Designing a minibinder for a Clostridium DUF1854 protein

An exposed phenylalanine sits among the strands of this site, flanked by tyrosine, arginine and asparagine side chains and by acidic loops. The target is a DUF1854 domain-containing protein from an unclassified Clostridium, possibly just one domain, and the binder is a helical chain of 69 residues. All structures and outcomes here are computed, not measured.

Target: MKDLYGNVCYEEIEDLLKEQEIKLKSIIGRKITDIIAYSDEEFTSWSQPIIFIIEDTSLLVEVYDLEKLVLKWDYNLENDYFIDEVKWGNKKDSFRKLINSKIIKIDIIEFHRKLETIYTKDNENKINKINYYKNLIGIGIHTETGYIEIYNGIDEANITFEYLEREDLKRTMII

Starting binder: SAELEQALYDFSIELFKEIRDKIRASGGKYQVTEEELATIIKERFPDVPTDSDEFVDAVQLVIFLIERQ

Each round makes substitutions in the parent, the best binder so far. The substituted residues always belong to the binder, and the partners they contact belong to the target.

Round 1. Arg20, in helix 1, hydrogen-bonds to the Gly153 backbone. Arg68, in helix 3, lies against Phe111 and Ile137 and hydrogen-bonds to Asn135, Asn152 and the Leu66 backbone. Is predicted binding tighter or looser after R20Q and R68K? Result: Far looser, with no reliable placement. Lysine keeps the charge but probably cannot reproduce arginine's spread of hydrogen bonds, though R20Q may also contribute.

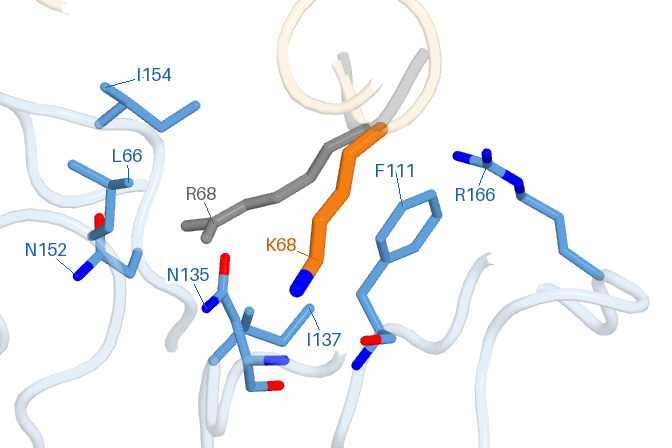
R68K overlaid on the parent's pose near target Phe111, Asn135 and Asn152, with the old side chain gray, the new one orange and target residues blue. These views use one predicted model apiece and draw its polar contacts as dashes; some don't hold up in repeat predictions, and the text doesn't count them.

Round 2. In helix 3, Asp53 and Asp57 form salt bridges with Lys129, and Asp57 also bonds to Asn131. Should R20Y, D53H, D57S and R68Y bind worse than the parent? Result: Yes, far worse by prediction, with no trustworthy pose. Four charged side chains go at once, so none can be singled out.

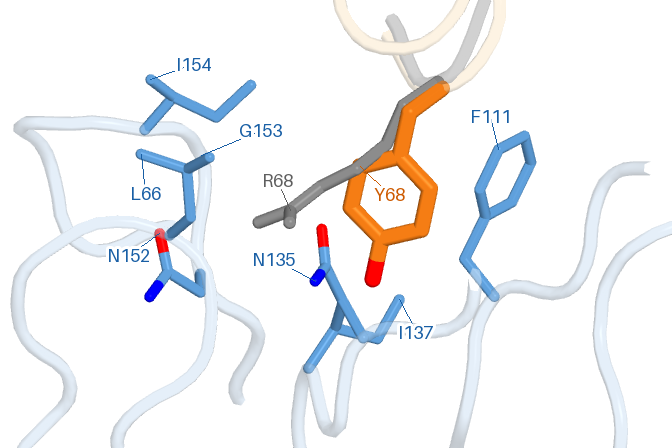
R68Y overlaid on the parent's pose near target Phe111, Asn135 and Ile137.

Round 3. Val56, in helix 3, rests against Thr117, Tyr119 and Lys129. Does V56T with R68Q improve modelled binding, or is it a liability? Result: It's a liability. Thr56 hydrogen-bonds to Lys129 but leaves the other two partners. Gln68 keeps Phe111, Ile137 and Asn135 but loses Leu66 and Asn152, plausibly because it is shorter.

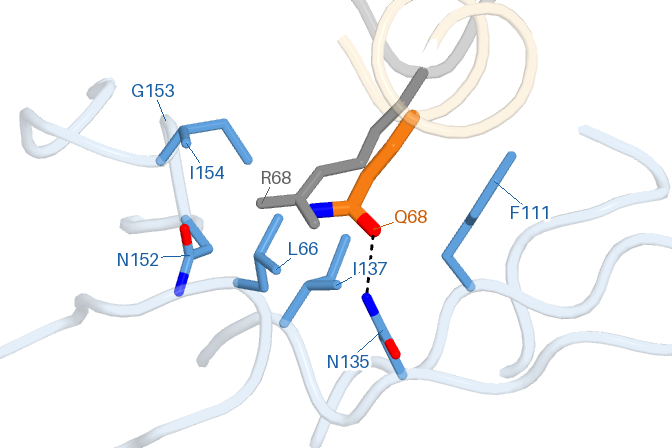
R68Q near target Leu66, Phe111, Asn135 and Asn152.

Round 4. Arg24, in helix 1, pairs with Glu156, and Glu34, in helix 2, hydrogen-bonds to Thr117. Tighter or looser after R20M, R24V, E34D and R68Y? Result: Much looser in the prediction, which finds no dependable arrangement. Losing three arginines probably suits the target's acidic loop and asparagines poorly.

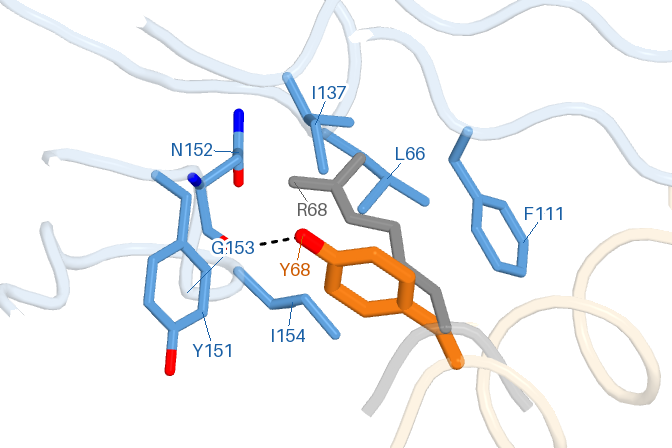
R68Y near target Phe111, Ile137 and Asn152.

Round 5. Tyr9, in helix 1, grazes Leu66, while Phe64, in helix 3, nestles against Phe111, Arg113, Tyr133 and Asn135. Should Y9H with F64Y bind worse than the parent? Result: No, it is predicted to bind better, and becomes the parent. His9 makes no lasting contact, whereas Tyr64 keeps the ring packing and hydrogen-bonds to Asn135. That bond is the likelier cause, although neither substitution is tested alone.

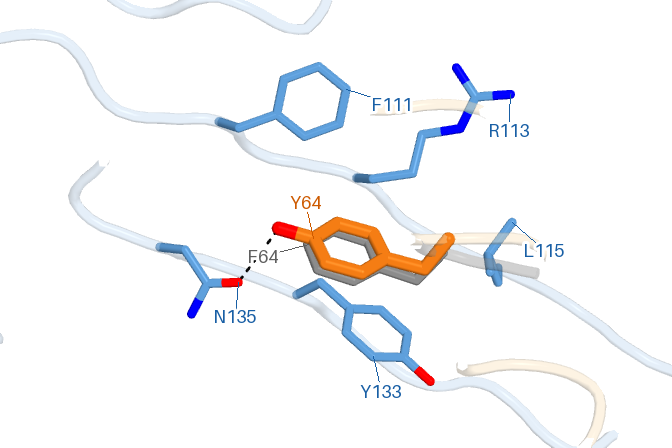
F64Y near target Phe111, Arg113, Tyr133 and Asn135.

Round 6. Gln60, in helix 3, contacts Leu115 and hydrogen-bonds to Thr117, Asn131 and the Lys129 backbone. Does Q60L improve binding, or is it a liability? Result: It improves predicted binding and is carried forward. Leu60 gives up those bonds and packs against Thr117 and Asn131. A snug nonpolar side chain may be cheaper to bury than an amide, which must shed water.

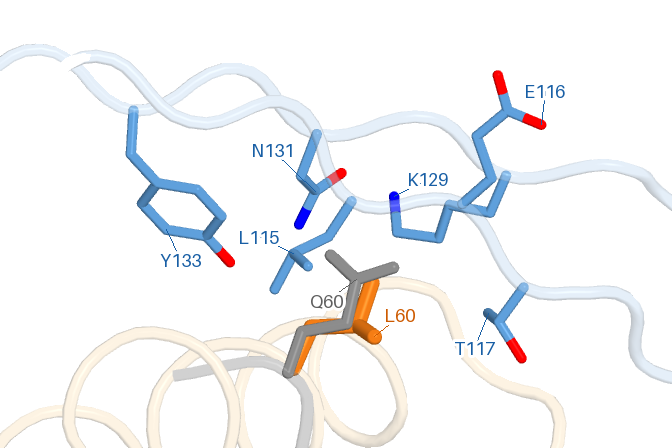
Q60L near target Leu115, Thr117 and Asn131.

Round 7. Phe16, in helix 1, leans on Ile154, Glu34 bonds to Thr117, Leu61 brushes Tyr133, and Tyr64 sits by Phe111. Tighter or looser after F16R, E34V, L61E and Y64L? Result: Far looser as modelled, with no credible pose. Removing two aromatic rings and adding charges beside nonpolar surface could each be costly.

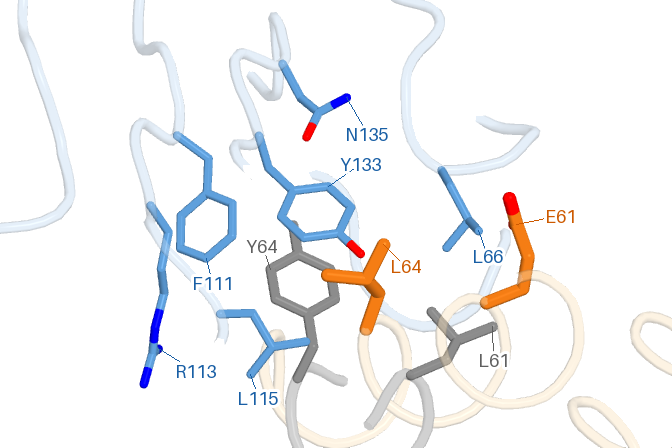
Y64L and L61E near target Leu66, Phe111 and Tyr133.

Round 8. Arg20 now also pairs with Glu156, Asp53 bonds to Tyr119, Val56 rests on Tyr119 and Lys129, and Arg68 keeps its network. Should R20K, D53N, V56P and R68K bind worse than the parent? Result: Yes, the prediction is far worse and the placement uncertain. Proline may distort helix 3, and lysines offer fewer hydrogen bonds than arginines.

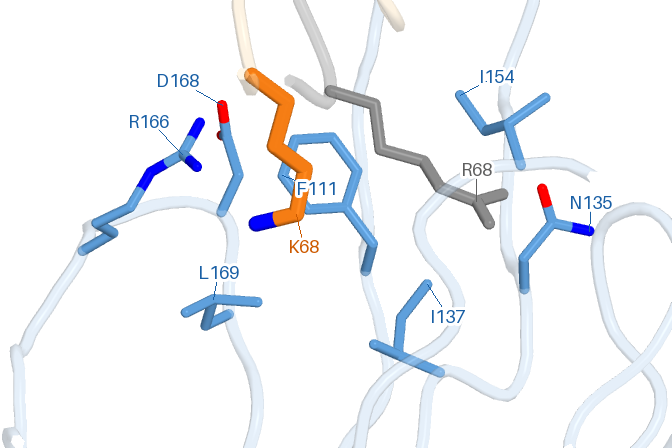
R68K overlaid on the parent's pose near target Phe111, Asn135 and Ile137.

Round 9. His9, Leu37 (helix 2) and Val59 (helix 3) have no steady partners, while Glu67 (helix 3) pairs with Arg113 and bonds through its backbone to Arg166. Do H9K, L37A, V59M and E67L improve binding, or are they a liability? Result: They improve predicted binding, and all four enter the parent. Lys9 skims Leu66, Met59 skims Thr117, and Ala37 stays clear. Leu67 trades the salt bridge for faint contact with Phe111, Arg113, Leu115 and Arg166. These contacts do not explain the gain.

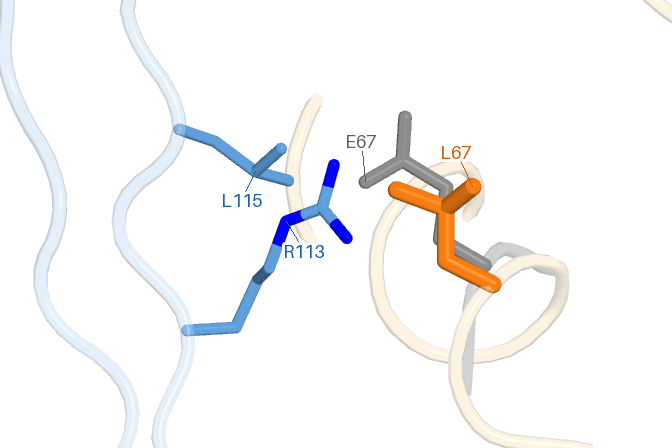
E67L near target Arg113 and Leu115.

Round 10. Arg20 now bridges Asp155 and Glu156, Asp53 and Leu61 touch the target only lightly, and Tyr64 retains its ring contacts. Tighter or looser after R20Y, D53E, L61Y and Y64H? Result: Predicted to be far looser. Glu53 pairs with Lys129 and Tyr61 remains marginal, while His64 keeps the Asn135 bond but leaves Arg113. Tyr20 loses its predecessor's bonds, and binder Arg24 parts from Glu156, suggesting a weakened hold on the acidic loop.

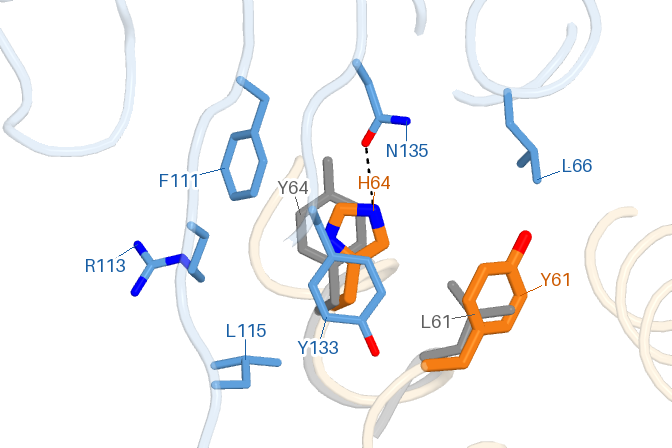
Y64H and L61Y near target Phe111, Arg113, Tyr133 and Asn135.

Round 11. Ile13, in helix 1, packs against Leu66, Glu34 and Leu60 meet Thr117, and Leu61 grazes Leu66 and Tyr133. Should I13D, E34W, L60Q and L61D bind worse than the parent? Result: Yes, far worse in the model. Trp34 lies on Thr117, Gln60 rebuilds a hydrogen-bond network and Asp61 bonds to Tyr133. However, Asp13 leaves Leu66, the binder shifts, and its Arg20 loses Gly153 and Asp155. The new polar bonds apparently cannot offset these losses.

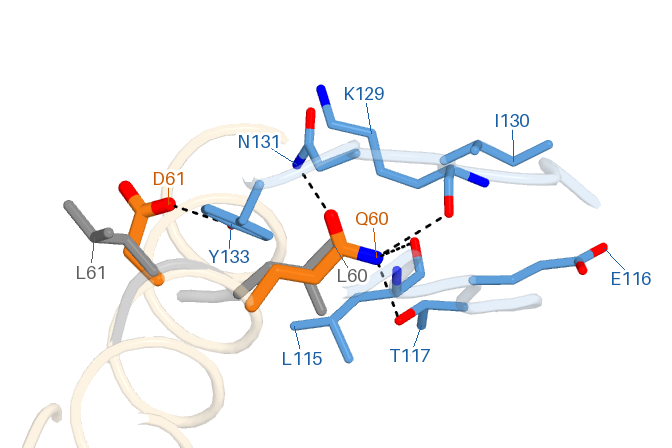
L60Q and L61D near target Thr117, Asn131 and Tyr133.

Round 12. Asp51, in a loop, contacts Tyr119 and Lys121 and bonds to the Asp122 backbone. Asp53 and Val56 lie by Tyr119, and Arg68 by Phe111. Do D51H, D53L, V56L and R68D improve binding, or are they a liability? Result: They are a severe predicted liability, leaving no convincing pose. The short, negative Asp68 is a likely culprit, since it cannot donate arginine's hydrogen bonds.

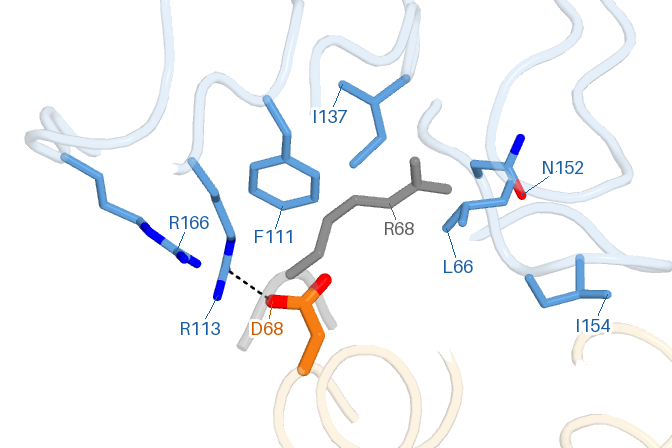
R68D near target Leu66, Phe111, Ile137 and Asn152.

Round 13. Asp51 still touches Tyr119, Lys121 and Asp122. Tighter or looser after D51S alone? Result: Neither, really. Predicted binding is about the same, and the parent stays. Ser51 keeps only Tyr119, suggesting that the other two contacts contribute little.

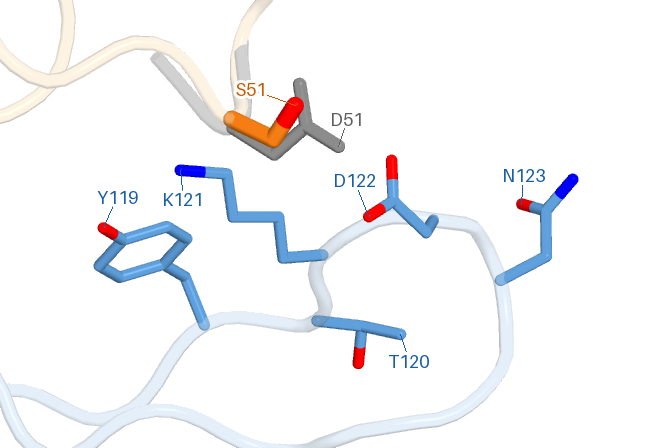
D51S near target Tyr119, Lys121 and Asp122.

Round 14. Arg20 holds the acidic loop, Asp53 grazes Lys129, and Leu60 and Tyr64 cover the strands. Should R20I, D53G, L60A and Y64N bind worse than the parent? Result: Yes, computed binding is far worse, with no reliable docking. Smaller side chains probably leave gaps, and glycine may destabilize helix 3.

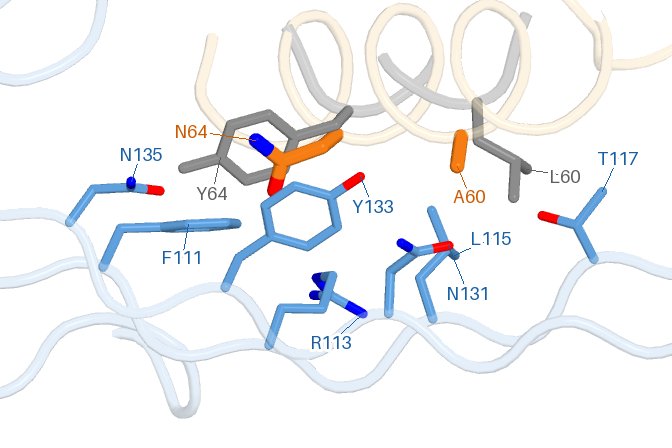
Y64N and L60A near target Phe111, Thr117, Asn131 and Tyr133.

Round 15. Leu60 spans Thr117 and Asn131. Does L60V improve binding, or is it a liability? Result: It's a large predicted liability. Val60 reaches only Thr117, and binder Asp57 also loses its bond to Asn131. Valine is shorter and less suited to helices, so nonpolar character alone seems insufficient.

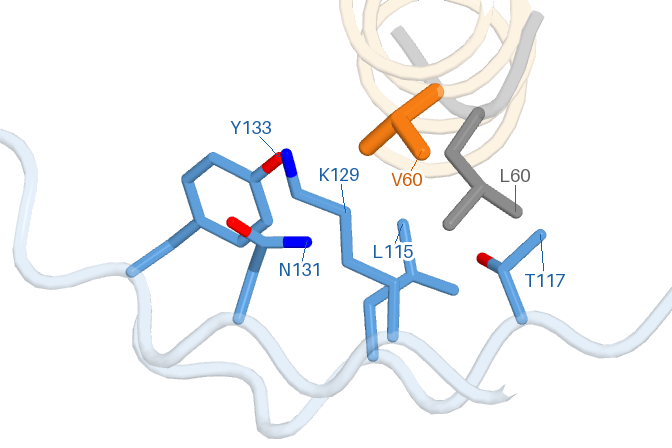
L60V near target Thr117 and Asn131.

Round 16. Glu34 bonds to Thr117, Val56 rests on Tyr119, Asp57 links Lys129 and Asn131, and Tyr64 bonds to Asn135. Tighter or looser after E34L, V56A, D57Q and Y64L? Result: Much looser by prediction, and the pose is unresolved. Losses of bonding and packing along the strands probably add up.

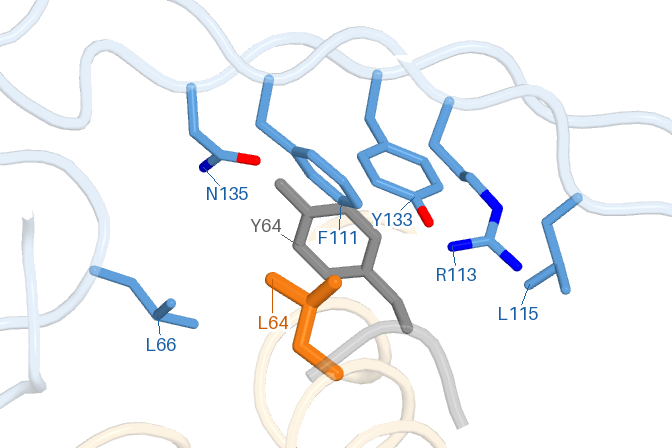
Y64L near target Phe111, Arg113, Tyr133 and Asn135.

Round 17. Lys17, in helix 1, lies against Asp155, and Leu60 against Thr117 and Asn131. Should K17E with L60A bind worse than the parent? Result: Yes, it is expected to bind far worse. Glu17 puts negative charge beside Asp155, and Ala60 scarcely reaches the strands. Repulsion and lost packing may both contribute.

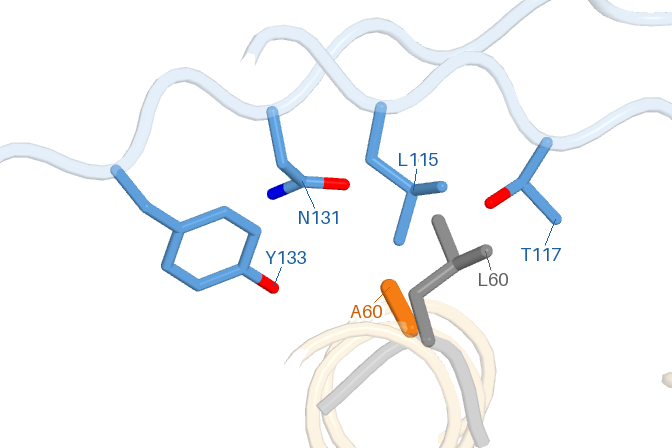
L60A near target Leu115, Thr117, Asn131 and Tyr133.

The best design comes from round 9 and is predicted to bind far better than the start, with a confidently modelled interface. It differs by Y9K, L37A, V59M, Q60L, F64Y and E67L.

Final binder: SAELEQALKDFSIELFKEIRDKIRASGGKYQVTEEEAATIIKERFPDVPTDSDEFVDAMLLVIYLILRQ

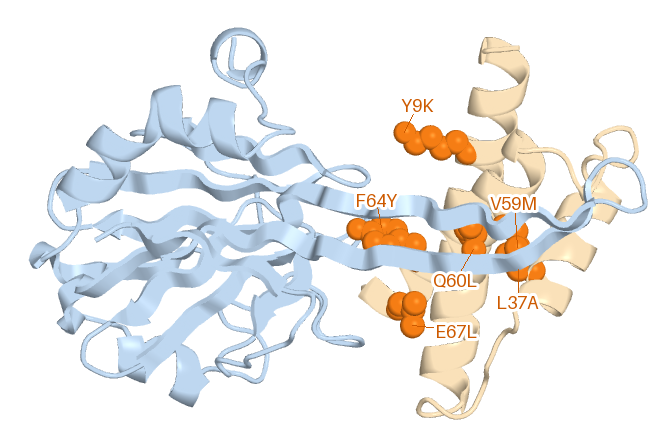
The final complex, with the target pale blue, the binder pale orange and side chains that differ from the start as orange spheres.

The predictions favor a binder whose helix 3 covers the target's strands. The clearest preference is at position 60, where leucine spans target Thr117 and Asn131 and outperforms both glutamine and valine. Tyrosine at 64 and arginine at 68 combine packing on target Phe111 with hydrogen bonds to the nearby asparagines. Every variant replacing Arg68 or Tyr64 fares worse, though always with other substitutions present. Binder Val56 and Asp57 hold the region around target Lys129, while position 51 tolerates serine.

On the other flank, the favored designs keep nonpolar Ile13, Phe16 and Leu65 against target Leu66 and Ile154, and positive Lys17, Arg20 and Arg24 facing target Asp155 and Glu156. The predictions argue against shrinking positions 60 and 64, putting negative charge beside the acidic loop or nonpolar patches, and assuming that lysine can stand in for arginine.